The target is the lasso peptide biosynthesis B2 protein from Colwelliaceae, possibly a single domain of it.

Target sequence: MSNSTSKISKLFSLSFNEYKILLKSWILYAKWDWRVSKQSYKKWQKHVVSQTASTELETNTLANSNDANKILAIINLNEMAGRNHYKHMNCLRRCLSQKELLNSFNIETKLHLGVKFVDGKLAAHSWLSSNNQIINDSAEVISTYKELKTSNDQSTLALLK

Starting minibinder sequence: MSEEEEKRMILERIMRILLRLGMSEEDAIEMIREIKNGANLEQMRRVLRPFQRMLVFFYGEVQ

Predicted complex (target, then binder):
């Protein structure tokens, strides 16, 4: 970053593509909120699985560093849209919105779900990884959760249908 | 039903739900220990409810 005096200009001069990502993110949050709130997991999980069924290994070797910067930029815009929505968008809606958004840029991600027991209560959390690296949460927070690996068997015919 | 018997039943149901949700057996055993040692009966009843909702959330309504 060689030019800090343009920060105010950047706030008012977001590129057309950045505004498109914001709008798409806002729509994706609303769509996934509707799906998660109104449909059973069996109905909407196939939309998640089909996004993860694409080939992932060949792209990982060529674009990892560019993908990391691109992922961060896309996630920052997506989270801006989520913070400015009609309701609080929890971690699952955030992950599903970001997963579909990144998939549209040919960036494969994996959805993770975890739980922990703390202070007499159950807490649940979700996060995304790309190339086996957490992209939208801190590793320290994630390490406190026990992961639910719903894809084991799982990876099952039911999930692929 | 005695309090100890109800606790055992709740913990067994939670264990089955955790395994069905894909938690490893090792993690599930550890979580059950944490609940057994850190929760009274009322807290166990309250913990069971979110696990049942997670099962419905991930697999739809289960009778």

All structures and effects on binding described here come from computational prediction, not from laboratory measurement.

## Step 1: P50→R

The binder with P50→R is predicted to bind more strongly than the starting design and becomes the incumbent. In the binder's third helix, proline only packs against target L122. Arginine keeps that contact and adds a hydrogen bond to the L122 backbone, which a proline side chain cannot donate. This bond probably helps seat the helix, where binder Q43 now meets target G120 and binder F51 meets target V115.

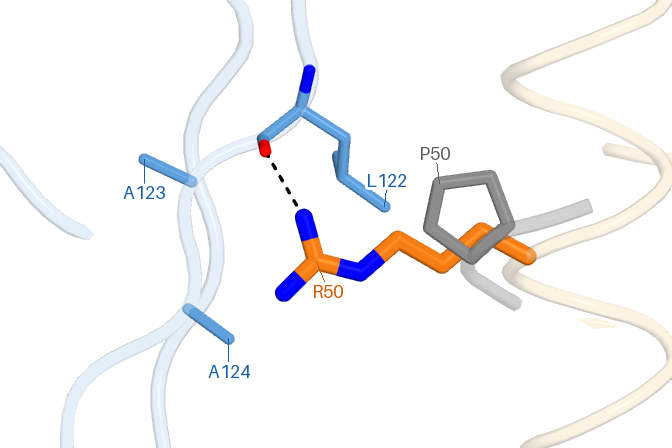
P50→R beside target L122, A123 and A124, with the old side chain in gray, the new one in orange and target residues in blue. Here and below, any dashes link polar atoms that lie close in one sampled model; some don't hold up in repeat predictions, and the text doesn't count them.

## Step 2: F58→P

For the F58→P variant, predicted binding is stronger than the incumbent's, and the change is carried forward. In the binder's C-terminal loop, phenylalanine only grazes target Y41 and T150, whereas proline packs against Y41. Binder Y59 gains contacts with target L92 and L111, and binder L21 forms a backbone hydrogen bond with target T150. Proline restricts the backbone and may hold the loop in a shape that presents Y59 well.

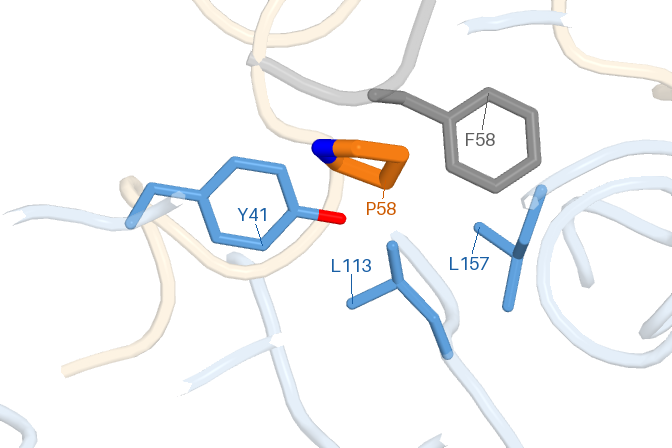
F58→P with target Y41, L113 and L157, the old binder overlaid on the new pose.

## Step 3: M31→L

With M31→L, the binder's modelled hold on the target is essentially unchanged, and M31 stays. Methionine, in the second helix, lies against target V115, K116 and K146. Leucine trades V115 for F117, apparently an even exchange between hydrophobic side chains of similar size.

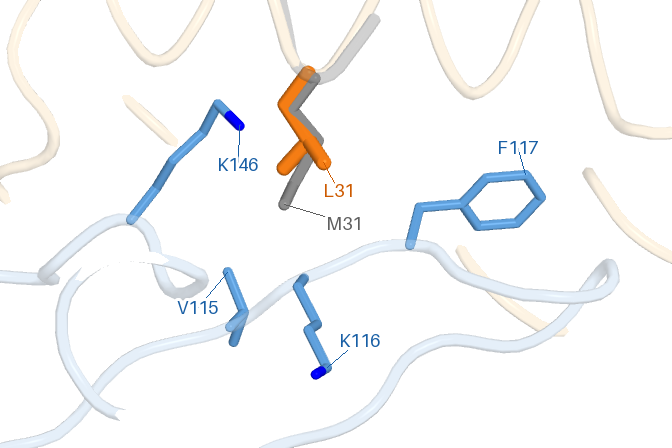
M31→L among target V115, K116, F117 and K146.

## Step 4: Y59→H

The binder with Y59→H is a weaker predicted hit than the incumbent. Tyrosine packs against target L92, L111, L113 and S151 and hydrogen-bonds to the S151 backbone. Histidine makes no lasting contact, and binder M54 and F57 also lose packing. The smaller, more polar ring seems poorly suited to this leucine-rich pocket.

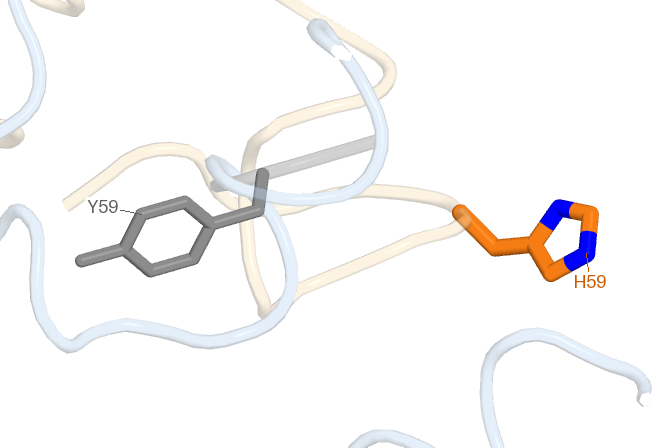
Y59→H with the old binder overlaid on the new pose and no target residue near enough to draw.

## Step 5: R50→P

Binding of the R50→P variant is computed to be weaker than the incumbent's. The restored proline loses both the hydrogen bond and the packing at target L122, and the pose shifts. Binder M54 leaves target L113 and V115, and binder L21 loses its bond to target T150. Arginine therefore appears to remain useful with P58 in place.

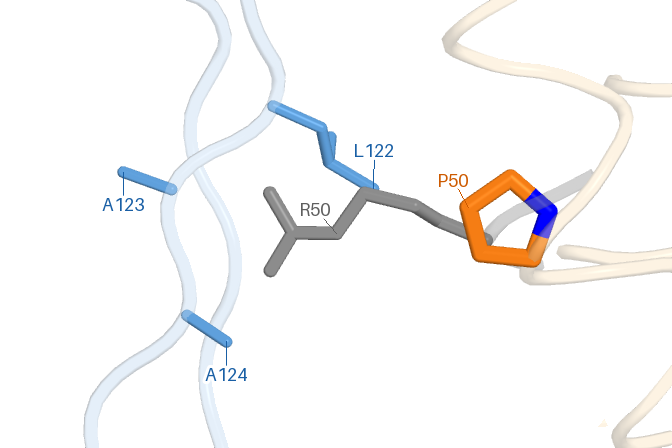
R50→P beside target L122, A123 and A124.

## Step 6: M23→Y

With M23→Y, the predicted hold loosens sharply. Methionine, in the loop after the first helix, rests on target K146 and L148. Tyrosine keeps both, reaches E147 and hydrogen-bonds to the K146 backbone, while binder E30 gains a salt bridge with K146. However, the backbone hydrogen bonds from binder L21 and G22 to target T150 and K149 disappear, as does the packing of binder M31 on target V115. The bulky ring probably disturbs a backbone pairing worth more than the added contacts.

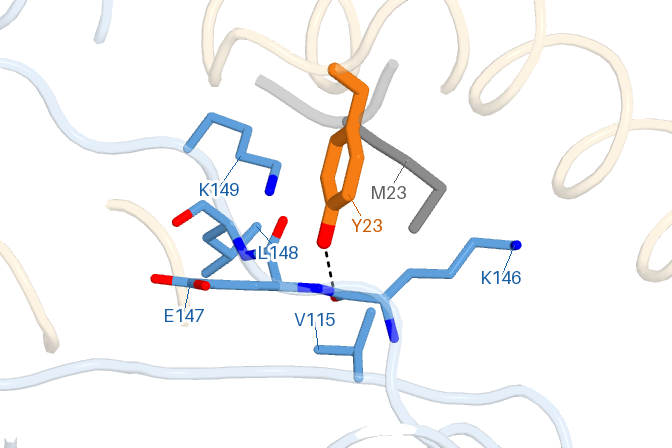
M23→Y with target V115 and K146 through K149.

## Step 7: D27→S

The binder with D27→S is predicted to be comparable to the incumbent, which is retained. Both side chains touch target K146 from the second helix. The aspartate forms no salt bridge there, which may explain why its charge is dispensable.

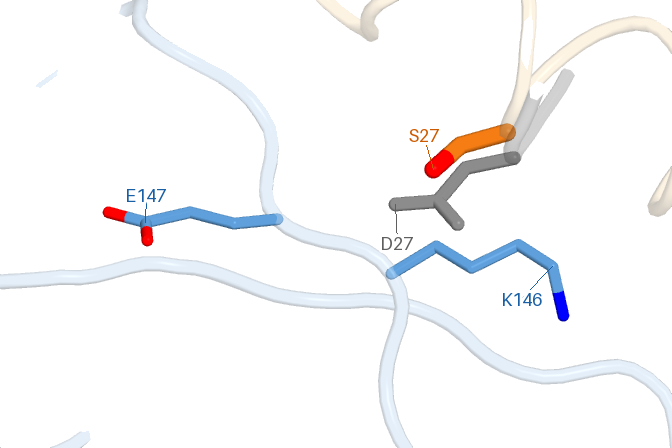
D27→S beside target K146 and E147.

## Step 8: Y59→F

For the Y59→F variant, modelled binding is on par with the incumbent's, so Y59 stays. Phenylalanine loses the hydrogen bond to target S151 but keeps tyrosine's packing and also touches target Y41, W44 and S126. Filling the pocket with a ring appears to matter more than the hydroxyl.

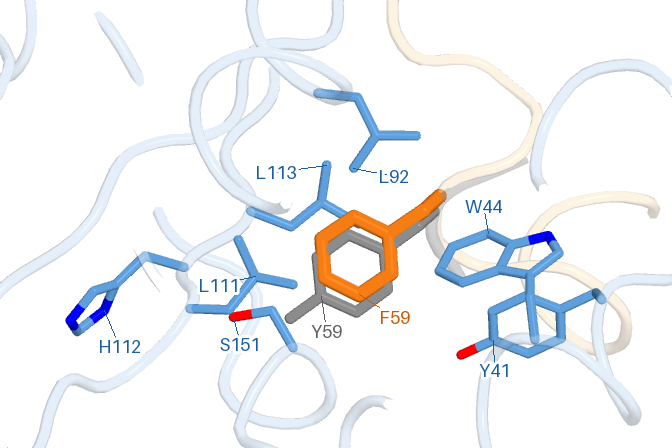
Y59→F among target Y41, W44, L92, L111, L113 and S151.

## Step 9: Y59→I

With Y59→I, the computed hold on the target loosens. Isoleucine gives up tyrosine's pocket contacts and only brushes target Y41. Binder F57 also loses target W44, and binder V62 loses target L92. Hydrophobicity alone seems insufficient, as the short, branched side chain lacks the reach and flat face of the ring.

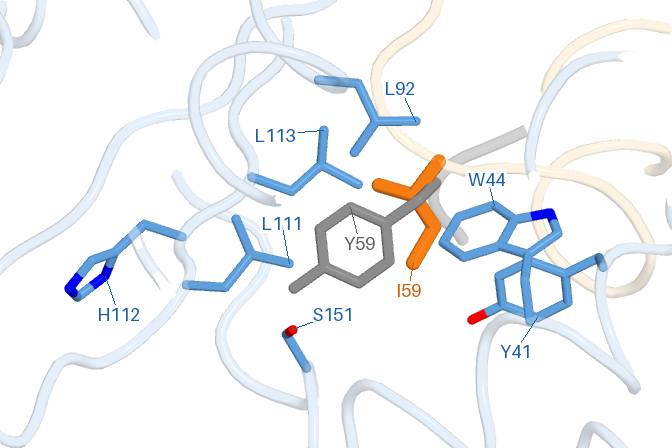
Y59→I with target Y41, W44, L92, L111, L113 and S151.

## Step 10: V62→M

The binder with V62→M is expected to bind about as well as the incumbent, and V62 stays. Near the C-terminus, valine packs on target L92 and A124. Methionine extends this to H125 and S126, and its backbone hydrogen-bonds to target N90. Binder F57 loses target W44, which may offset these gains.

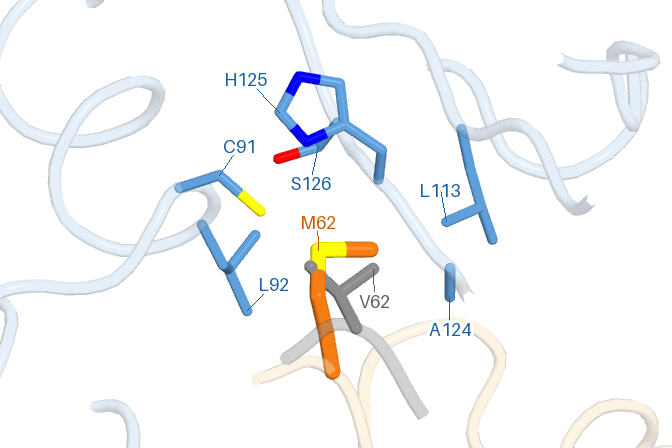
V62→M with target C91, L92, L113, A124, H125 and S126.

## Step 11: F57→I

The F57→I variant has weaker predicted binding than the incumbent. Phenylalanine, in the C-terminal loop, packs against target Y41 and W44, but isoleucine keeps only Y41. The pose shifts: binder F51 loses target V115, and binder M54 moves from target L113 and V115 to L159. The aromatic contact with W44 may help position the neighbouring helix.

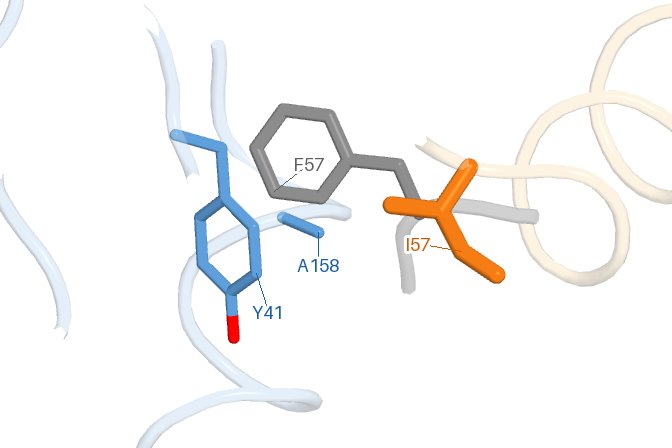
F57→I with target Y41 and A158, the old binder overlaid on the new pose.

## Step 12: F57→L

With F57→L, the modelled hold loosens. Leucine maintains contact with neither target Y41 nor W44, and the pose shifts with the same effects on binder F51 and M54. The similar results for two aliphatic residues suggest that this position needs an aromatic ring.

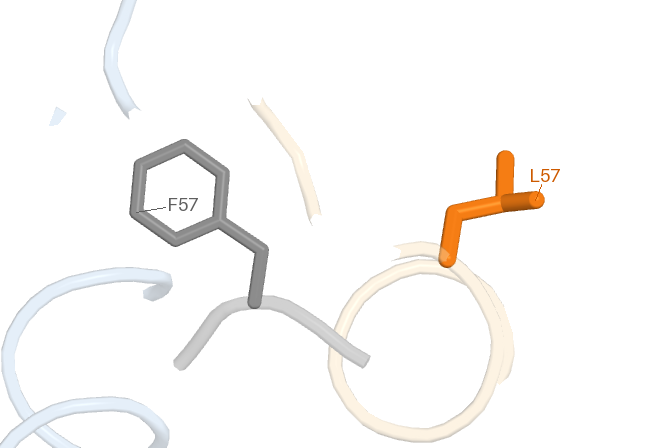
F57→L with the old binder overlaid on the new pose and no target residue within drawing range.

## Step 13: V47→D

The binder with V47→D is a far weaker predicted hit than the incumbent. Aspartate still touches target F117 from the third helix, but it places a charge against a nonpolar ring, which likely carries a cost in lost hydration. Binder M31 gains contact with F117 while binder A39 loses it. The salt bridge from binder E34 to target K146 and the bond from binder L21 to target T150 also break.

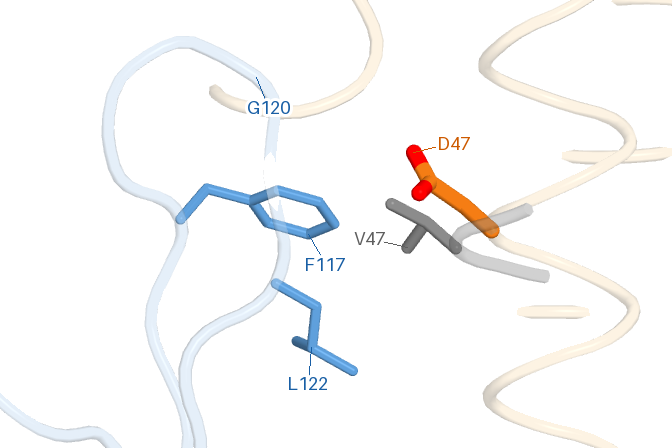
V47→D beside target F117, G120 and L122.

## Step 14: Q43→E

Predicted binding of the Q43→E variant matches the incumbent's, and Q43 stays. Both residues rest against target G120, and binder Y59 picks up target Y41. A negative charge seems acceptable at this part of the third helix, perhaps because it faces a glycine in a loop and can stay hydrated.

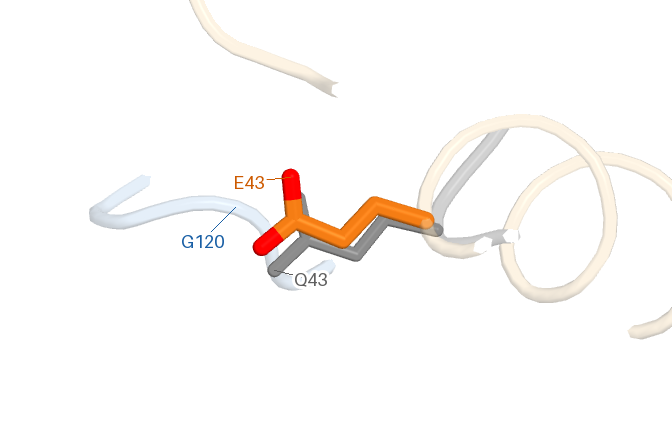
Q43→E beside target G120.

## Step 15: R20→H

With R20→H, the predicted hold is about the same, and the change is not kept. Arginine, in the first helix, makes only glancing contact with target T150, and histidine makes no persistent contact. There is apparently little to lose here.

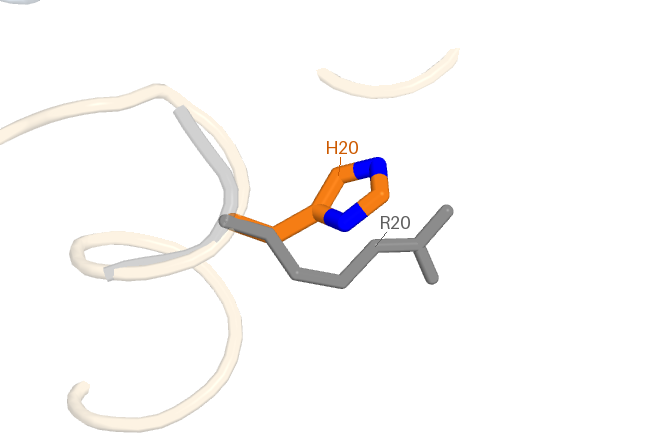
R20→H, with no target residue close enough to show.

## Step 16: M31→S

The binder with M31→S is computed to bind more weakly than the incumbent. Serine touches target F117 but gives up V115, K116 and K146. Binder F51 gains F117, while binder A39 loses it and binder M54 loses target L113 and V115. Since leucine is tolerated, the position probably needs hydrophobic bulk more than methionine itself.

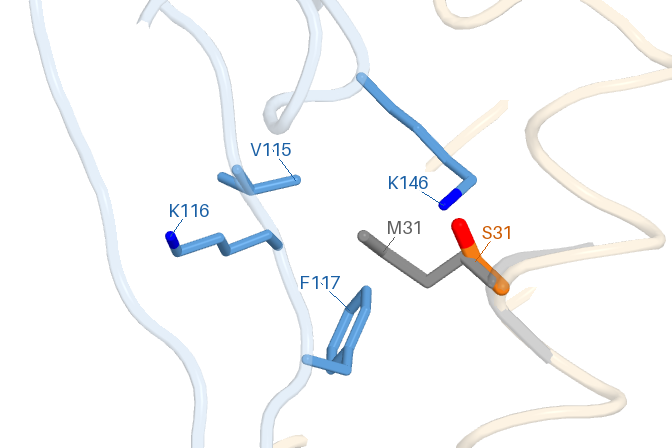
M31→S among target V115, K116, F117 and K146.

## Step 17: Y59→W

For the Y59→W variant, predicted binding is level with the incumbent's, so tyrosine remains. Tryptophan keeps the pocket contacts, adds target Y41 and W44, and hydrogen-bonds to target S126 instead of S151. Binder V62 moves from target L92 to C91. The pocket appears to accept the larger ring without rewarding it.

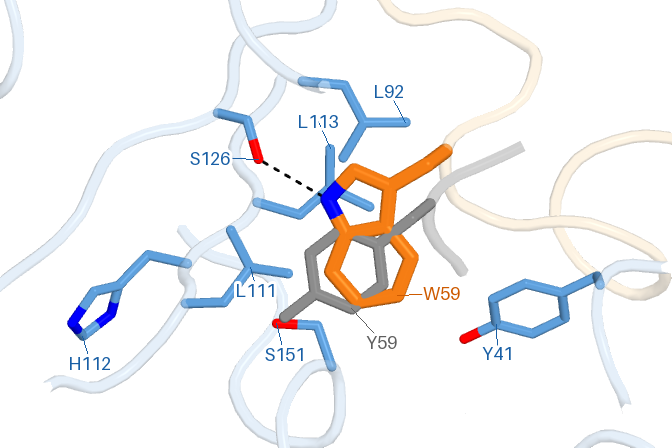
Y59→W among target Y41, L92, L111, L113, S126 and S151.

## Step 18: F57→Y

With F57→Y, the predicted hold tightens, and this variant becomes the incumbent. Tyrosine preserves the packing on target Y41 and W44 and adds a hydrogen bond to W44. Binder Y59 also gains target Y41. The hydroxyl probably helps by adding a polar anchor while leaving the aromatic contacts intact.

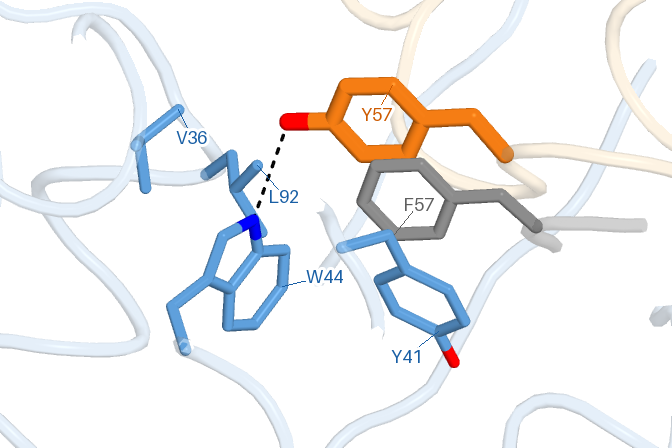
F57→Y with target V36, Y41, W44 and L92.

## Step 19: R20→K

The binder with R20→K is a comparable predicted hit to the incumbent, and R20 stays. Lysine keeps the positive charge but loses arginine's faint contact with target T150. As with histidine, the result suggests that this side chain contributes little to the interface.

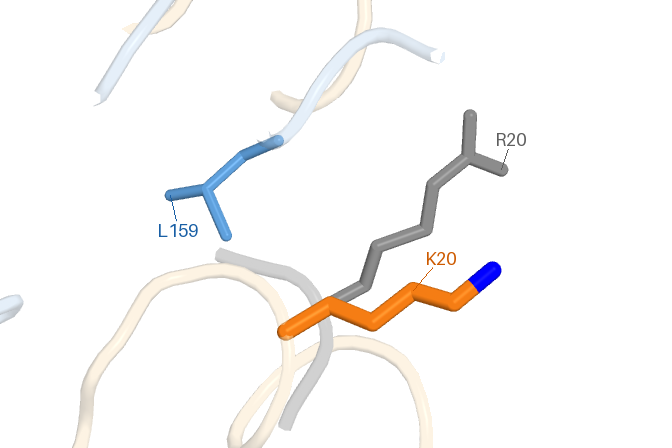
R20→K with target L159.

## Final design and target preferences

The best design carries P50→R, F58→P and F57→Y. It is predicted to bind far better than the starting design, and its interface is modelled with confidence.

Final sequence: MSEEEEKRMILERIMRILLRLGMSEEDAIEMIREIKNGANLEQMRRVLRRFQRMLVYPYGEVQ

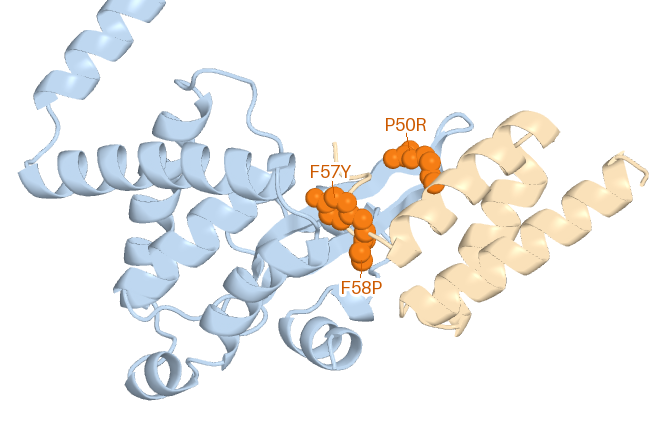
The final complex, with the target in pale blue, the binder in pale orange and side chains that differ from the start as orange spheres.

In the binder's C-terminal loop, the predictions favor an aromatic residue at 57 against target Y41 and W44, with tyrosine the best of those tried, followed by proline at 58. Position 59 needs a large aromatic ring against target L92, L111 and L113, and Y, F and W serve about equally.

Along the target's strands, the predictions favor arginine over proline at binder position 50, reaching the backbone of target L122. They also favor methionine or leucine at 31 and the nonpolar valine at 47, beside target F117. Binder F51 and M54 complete the packing around target V115, although neither was varied.

At target K146 through T150, the preferred models retain the backbone hydrogen bonds of binder L21 and G22, the packing of M23 and the salt bridge from E34. Binder positions 20, 27, 43 and 62 tolerate the substitutions tried, with no predicted gain.

The predictions argue against aliphatic residues at 57, histidine or isoleucine at 59 and serine at 31, and most strongly against aspartate at 47 and tyrosine at 23. Added local contacts are no guarantee of better predicted binding when they come at the expense of the existing backbone pairing.